Designing a minibinder against a Clostridium iron-sulfur cluster biosynthesis protein

The target is an iron-sulfur cluster biosynthesis family protein from Clostridium, or possibly one domain of it.

Target sequence: MNINIDEKAKEALIKLGANSQDEYVRIKATLSCGVSYYELFTDFKREDDKVFNIDGIKFVLDEYSEKACDNTTIFYDRDKYINGFYIKENK

Starting binder sequence: PSMEERIVLVLFKEILELINQPDYKEYVEDMIDVVKFYYEIAPEKNKKDVYIAYQALDGILDPDFSEEEVEAHREAFIEILEKLIVALENQ

Predicted complex (target, then binder):
């Protein structure tokens, strides 16, 4: 899985982890009508999760979410997005 | 249902009519405002669906998506909006 983290997103993820008792950041991708939508939140590891350490941040993803996040970047913009985080495919 | 939830239900039904019109893109920013408003008052159990609805509308406005991809976002939005309408009606 190849995922990039924008610098503002990295700062926001560090804060998210510091304010949570959960060890991991989960990215959950949902397929709808041929496109993927993403949620990002803190969570614990489940048995079938894939684990990644990217820029010092620990992630857990299920199998589909891992495939959906390949070649993407995590961004953060609290002013433009409902929870601040969004994920876009790299071009 | 609260007064705010009754207002949102009316607005979501109007959005469902608008999203099915050929000029629907003219209203997408207004639709986003309604979805953001509901996110602030929605019960926790609905917030995931509201966030997906937001991402679908944002996808319609993203200049990097082809017309086919924009159409997929519109279809995904309709699906989730109908789910949210049912959830509000059953409260």
């Amino acid at each position: 899985m190849n995922i990039n983290i924008d610098e503002k997103a990295k700062e926001a993820l560090i804060k998210l982890g510091a304010n949570s008792q959960d060890e991991y950041v989960r990215i959950k991708a949902t397929l709808s009508c041929g496109v993927s939508y993403y949620e990002l939140f803190t969570d614990f590891k489940r048995e079938d999760d894939k684990v990644f350490n990217i820029d010092g941040i620990k992630f857990v993803l299920d199998e589909y979410s891992e495939k959906a996040c390949d070649n993407t970047t995590i961004f953060y913009d609290r002013d433009k997005y409902i929870n601040g985080f969004y994920i876009k495919e790299n071009k | 249902p609260s007064m705010e939830e009754r207002i949102v239900l009316v607005l979501f039904k109007e959005i469902l009519e608008l999203i099915n019109q050929p000029d629907y893109k003219e209203y997408v920013e207004d639709m986003i405002d309604v979805v953001k408003f509901y996110y602030e008052i929605a019960p926790e159990k609905n917030k995931k669906d509201v966030y997906i609805a937001y991402q679908a509308l944002d996808g319609i406005l993203d200049p990097d998506f082809s017309e086919e991809e924009v159409e997929a976002h519109r279809e995904a939005f309709i699906e989730i909006l109908e789910k949210l309408i049912v959830a509000l009606e059953n409260q």

All structures and effects here are computed rather than measured, based on how a prediction model rates the interface.

Problem. The starting design is the first reference. In its helix 4, His73 lies against target Val35 and Tyr37 and hydrogen-bonds to Tyr37. What does the mutation H73F do?

Solution. It is predicted to be harmful, so the reference stays. The mutant cannot be placed reliably on the target, which leaves no contacts to interpret.

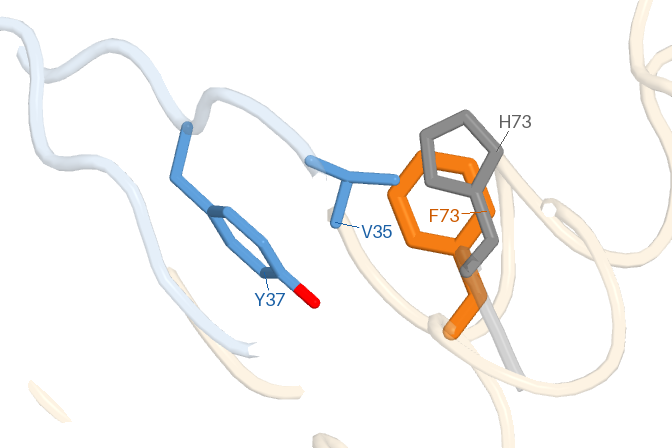
H73F beside target Val35 and Tyr37, with the old side chain gray, the new one orange and target residues blue. Throughout, dashed lines are the polar contacts of just the one model drawn; only those that persist from model to model count as bonds in the text.

Problem. Binder Tyr51, in helix 3, contacts target Glu39, Ile82 and Asn83, and hydrogen-bonds to Asn83 and the Phe85 backbone. How does Y51N fare?

Solution. The predicted gain is large, and Y51N enters the reference. Asn51 only grazes target Tyr38, Glu39, Ile82 and Asn83, so the contacts do not explain the gain. Perhaps the bulky ring keeps the rest of the helix from settling well.

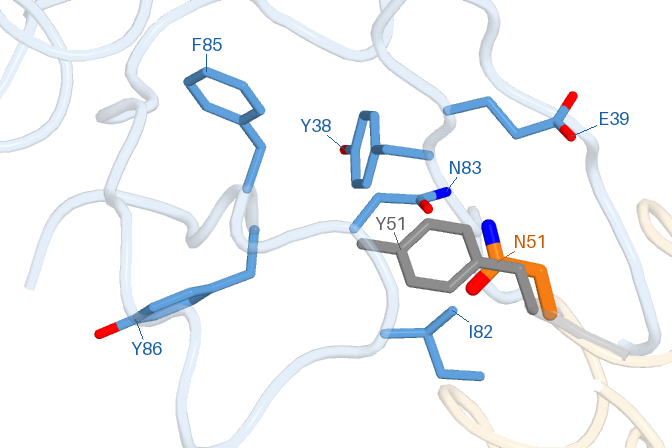
Y51N with target Tyr38, Glu39, Ile82, Asn83 and Phe85.

Problem. Ala76, in binder helix 4, rests against target Ser32, Cys33 and Tyr37. What follows when A76S adds a hydroxyl?

Solution. The mutation is predicted to be helpful and is carried forward with Y51N. Ser76 stays against target Tyr37 and hydrogen-bonds to it, as well as to the side chain and backbone of Ser32. The hydroxyl probably satisfies these polar groups while adding little bulk.

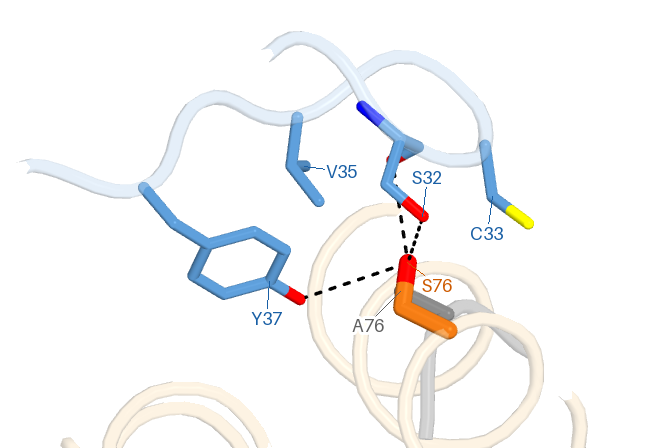
A76S with target Ser32, Cys33, Val35 and Tyr37.

Problem. In the reference, Glu79 of helix 4 only brushes target Ser32 and Cys33. What is the effect of E79V, which trades an acid for a small nonpolar group?

Solution. The predicted effect is positive, making Y51N+A76S+E79V the reference. Val79 makes only faint contact with target Cys33, and binder Tyr39 loses a hydrogen bond to target Asn83. Neither accounts for the gain, though removing a charge with no strong partner may help.

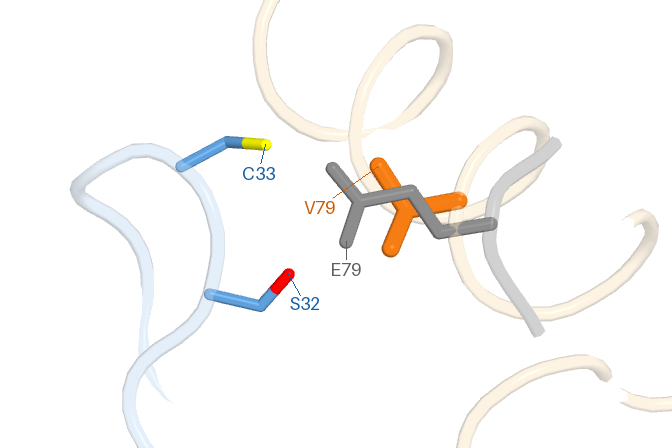
E79V with target Ser32 and Cys33.

Problem. Binder Ser76 still hydrogen-bonds to target Ser32 and Tyr37. With Val79 now nearby on helix 4, what does S76A do?

Solution. It brings a large predicted loss, and serine is kept. Alanine touches target Ser32, Cys33 and Tyr37 without the hydrogen bonds, and a salt bridge from binder Asp64 to target Lys88 also disappears. Changes in both directions thus suggest that the hydroxyl is what matters here.

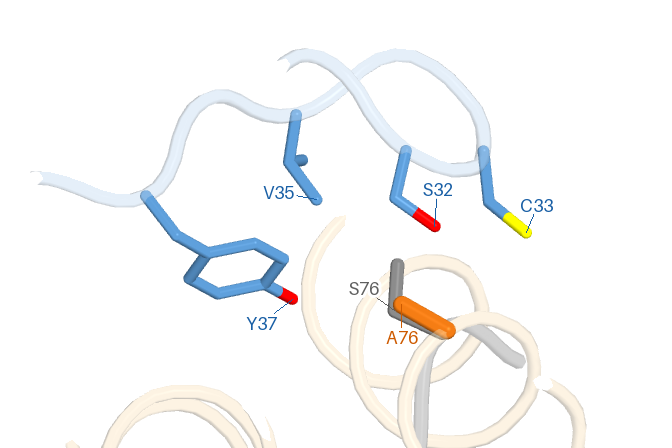
S76A with target Ser32, Cys33, Val35 and Tyr37.

Problem. Binder His73 sits against target Val35 and Tyr37, hydrogen-bonded to the latter. How does H73K, with its flexible, positively charged side chain, compare?

Solution. The predicted effect is strongly negative, so histidine stays. Lys73 scarcely reaches either residue, and binder Ala72 leaves target Val35, although binder Lys48 gains contact with target Thr30. A mobile chain probably cannot reproduce the packing and bonding geometry of a compact ring.

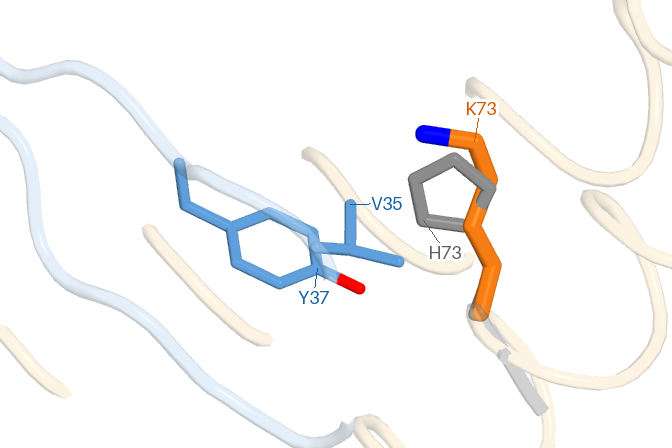
H73K with target Val35 and Tyr37.

Problem. Asp64, in a binder loop, forms a salt bridge with target Lys88. What happens with D64Y?

Solution. This mutation is predicted to be very harmful and is dropped. The salt bridge is gone, and Tyr64 merely skims target Lys91. A neutral ring apparently offers little in place of the charge pairing.

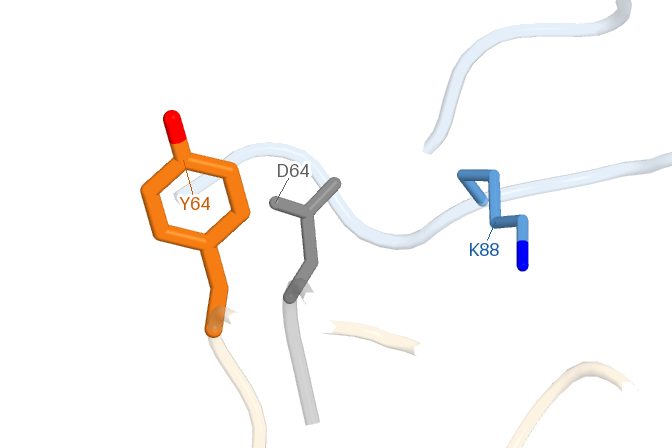
D64Y with target Lys88.

Problem. Ile52, in binder helix 3, nestles against target Thr30 and Tyr37. I52M keeps it nonpolar but makes it longer and unbranched. What is the result?

Solution. A large loss is predicted, and the reference is unchanged. Met52 touches the same residues, while binder Lys48 gains a hydrogen bond to target Thr30 and binder Ile80 reaches target Tyr37. However, binder His73 loses both its packing and its hydrogen bond with Tyr37, and binder Ala72 leaves target Val35. Methionine seems to disturb the way helix 4 meets the target.

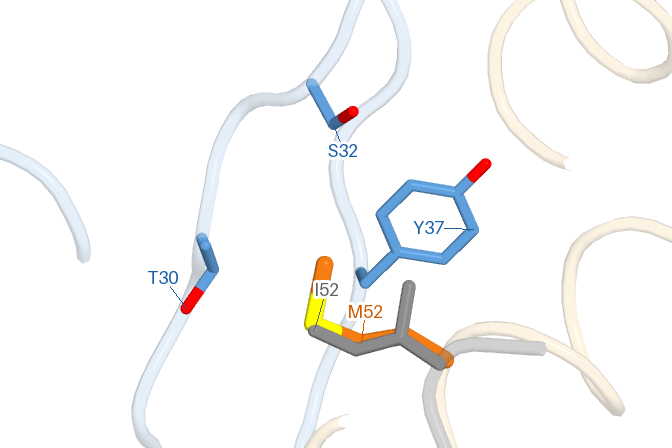
I52M with target Thr30, Ser32 and Tyr37.

Problem. H73Y puts a larger ring with a hydroxyl where the binder's histidine contacts target Val35 and hydrogen-bonds to Tyr37. How does it fare?

Solution. It is predicted to be very harmful and is not kept. Tyr73 contacts both residues but makes no hydrogen bond, probably because its hydroxyl lies farther out than histidine's nitrogens. Binder Ile52 and Ala72 lose target Thr30 and Val35, respectively, and the salt bridge to target Lys88 shifts from binder Asp64 to Asp58.

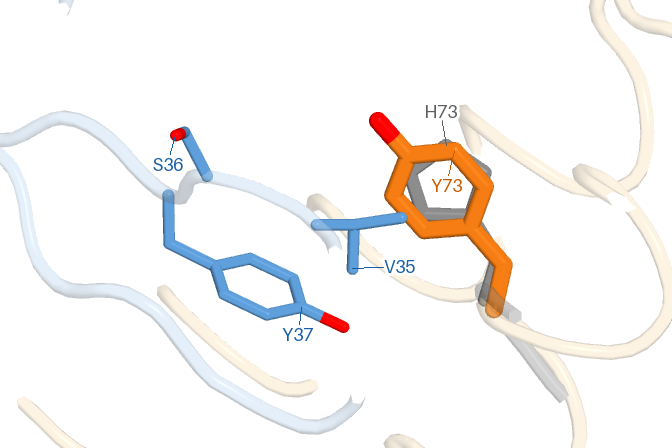
H73Y with target Val35, Ser36 and Tyr37.

Problem. Glu75, in binder helix 4, leans on target Cys33. What does E75W do?

Solution. The predicted effect is negative, so glutamate remains. Trp75 touches Cys33 and finds no new partner. The contacts give no clear cause, though a large ring left partly exposed may suit this spot less than a charged group.

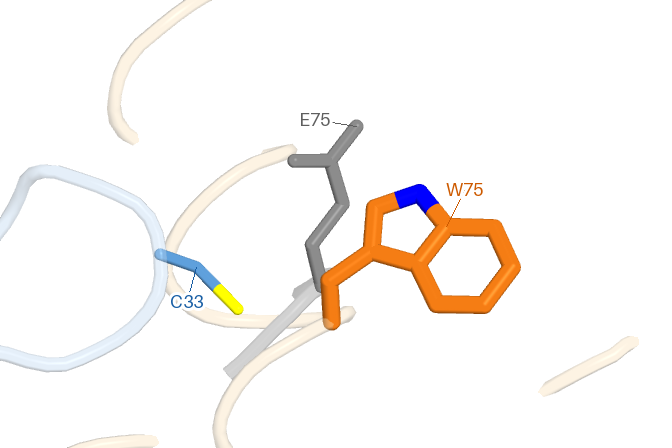
E75W with target Cys33.

Problem. On the same binder helix, Ala72 touches target Val35. How does A72W compare with the reference?

Solution. The trial gives a large predicted loss, and alanine stays. Trp72 still contacts only Val35, so a change of partners is not the cause. The space between helix and strand may simply suit a small side chain.

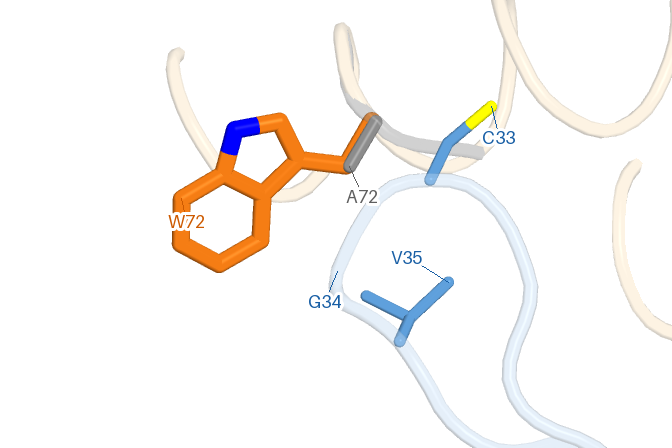
A72W with target Cys33, Gly34 and Val35.

Problem. Binder Ile52 lies against target Thr30 and Tyr37. What happens when I52F places an aromatic ring there?

Solution. The predicted effect is strongly negative, and isoleucine is retained. Phe52 keeps those partners and adds target Glu39, which also forms a salt bridge with binder Lys48. Among other shifts, though, binder His73 loses its hydrogen bond to target Tyr37 and binder Ala72 loses target Val35. As with methionine, longer reach here appears to cost helix 4 its fit.

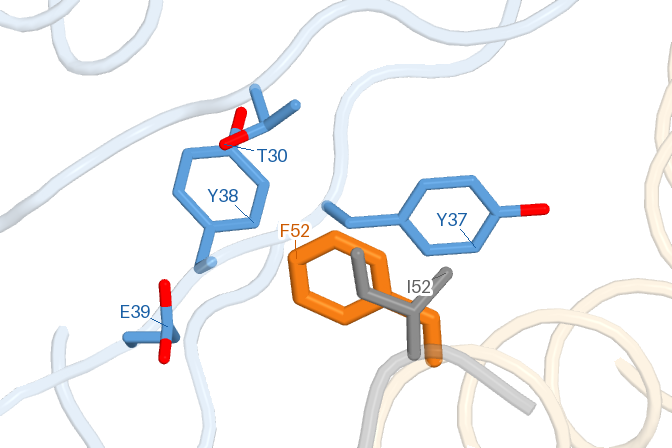
I52F with target Thr30, Tyr37, Tyr38 and Glu39.

Problem. I52T keeps the branching of this binder residue beside target Thr30 and Tyr37, but makes it smaller and polar. What is the effect?

Solution. It is predicted to be harmful, and the reference holds. Thr52 keeps Tyr37 but no longer reaches Thr30. Together, the variants suggest that isoleucine fills this space without crowding it.

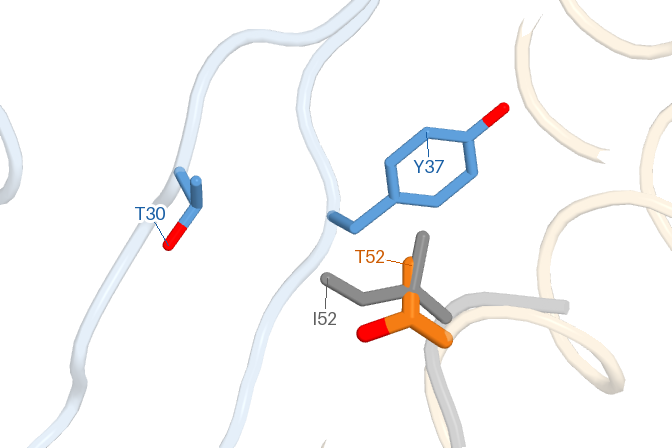
I52T with target Thr30 and Tyr37.

Problem. Tyr54, in binder helix 3, lies along target Tyr81 and Ile82 and hydrogen-bonds to the Lys80 backbone. What does Y54H do?

Solution. A loss is predicted, so tyrosine stays. His54 preserves the packing but not the backbone bond, and binder Asp58 loses its hydrogen bond to target Tyr81. Histidine is probably too short to secure this target loop in the same way.

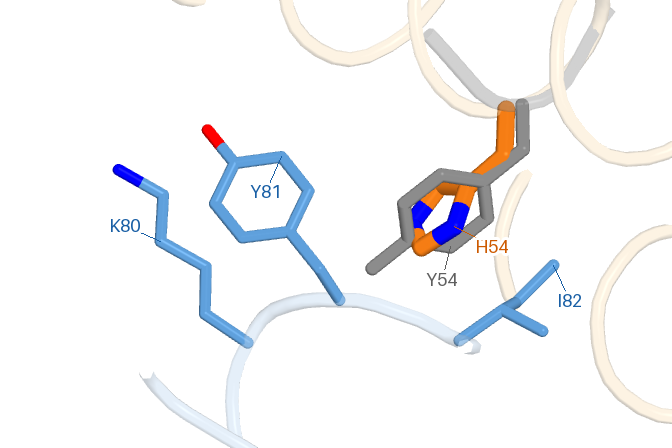
Y54H with target Lys80, Tyr81 and Ile82.

Problem. Binder His73 still contacts target Val35 and hydrogen-bonds to Tyr37. How does H73F fare on a reference carrying Y51N+A76S+E79V?

Solution. Here it is predicted to be very harmful, and it is again discarded. Phe73 rests on both residues but cannot form the hydrogen bond. Binder Ile52 and Glu75 also lose target Thr30 and Cys33, respectively, among other shifts. Lysine, tyrosine and phenylalanine all miss the bond to Tyr37, making it the likely source of histidine's advantage.

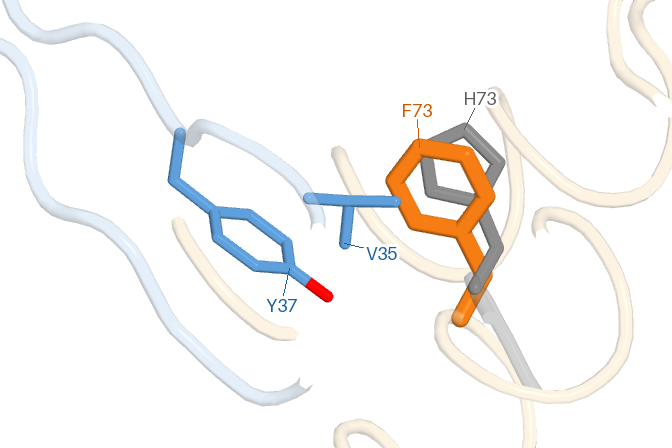
H73F with target Val35 and Tyr37.

Problem. Gln55, in binder helix 3, lies against target Tyr37 and hydrogen-bonds to the Tyr38 backbone. What follows from Q55M, a nonpolar replacement of similar length?

Solution. The predicted loss is large, and glutamine is kept. Met55 retains Tyr37 and binder Tyr54 gains packing against target Lys80, but the bond to Tyr38 is gone. Matching glutamine's size seems insufficient without its amide.

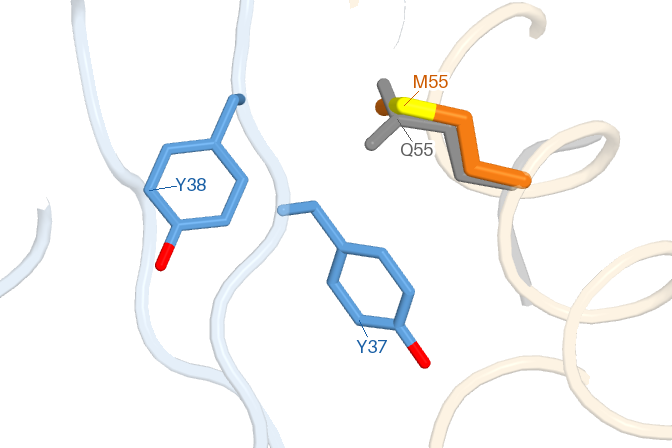
Q55M with target Tyr37 and Tyr38.

Problem. Q55V puts a short, branched side chain where the binder's glutamine meets target Tyr37 and the Tyr38 backbone. How does it compare?

Solution. Its predicted effect is strongly negative, leaving the reference as it is. Val55 touches target Tyr37 and Tyr81, while binder Ile52, Asp64 and Ala72 lose target Thr30, Lys88 and Val35, respectively. Like methionine, valine lacks the bond to the Tyr38 backbone, which is the probable common cause.

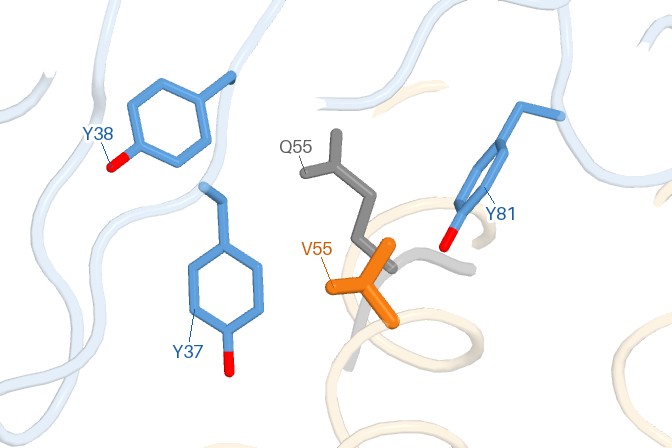
Q55V with target Tyr37, Tyr38 and Tyr81.

Problem. Lys48, in binder helix 3, rests against target Glu39. What happens when K48Q removes its charge?

Solution. The mutation is predicted to be very harmful and is not adopted. Gln48 still touches Glu39, so the contacts leave the loss unexplained. Lysine's positive charge may attract the glutamate even without a direct salt bridge.

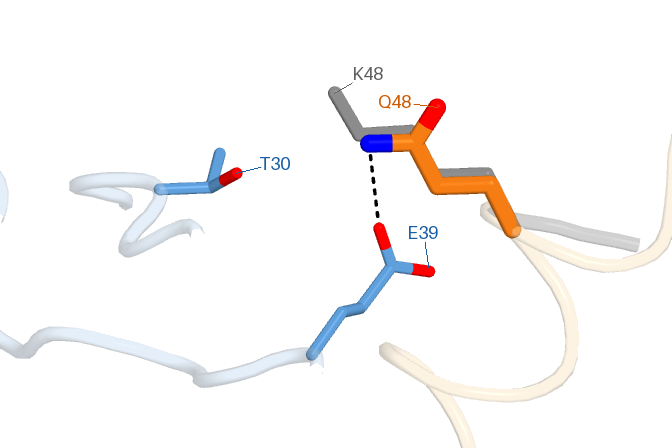
K48Q with target Thr30 and Glu39.

The best design in the series is Y51N+A76S+E79V, with a large predicted gain over the start and a confidently modelled interface.

Final binder sequence: PSMEERIVLVLFKEILELINQPDYKEYVEDMIDVVKFYYEIAPEKNKKDVNIAYQALDGILDPDFSEEEVEAHRESFIVILEKLIVALENQ

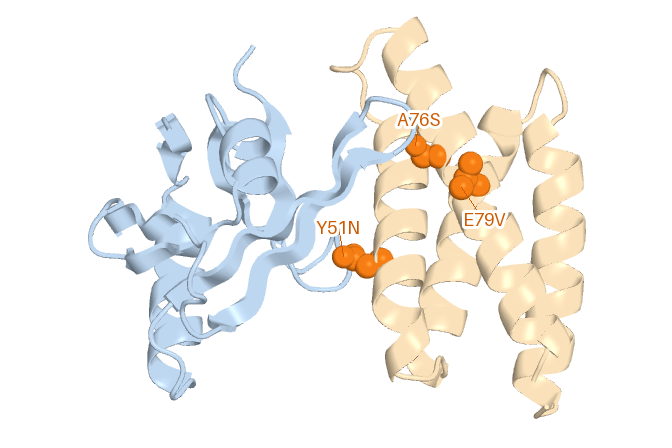
The whole final complex, with the target pale blue, the binder pale orange and the side chains that differ from the start as orange spheres.

The predictions favor a binder that surrounds target Tyr37 with closely fitted side chains and well-placed hydrogen bonds. On binder helix 4, that means histidine at 73 and serine at 76, both bonded to Tyr37, with the serine also engaging target Ser32. Alanine is preferred to tryptophan at 72, as is glutamate at 75. On helix 3, it means a medium-sized, branched, nonpolar residue at 52, glutamine's amide at 55 for the target Tyr38 backbone, and tyrosine's reach at 54 for the target loop from Lys80 to Ile82.

The predictions also favor complementary charges, with binder Lys48 near target Glu39 and binder Asp64 paired with target Lys88. At binder positions 51 and 79, the smaller asparagine and valine are preferred even though they hardly touch the target. The changes to avoid are bulky rings at 52, 72 and 75, a longer or shorter side chain at 52, loss of charge at 48 or 64, and any replacement that keeps the packing but gives up the hydrogen bonding at 54, 55, 73 or 76.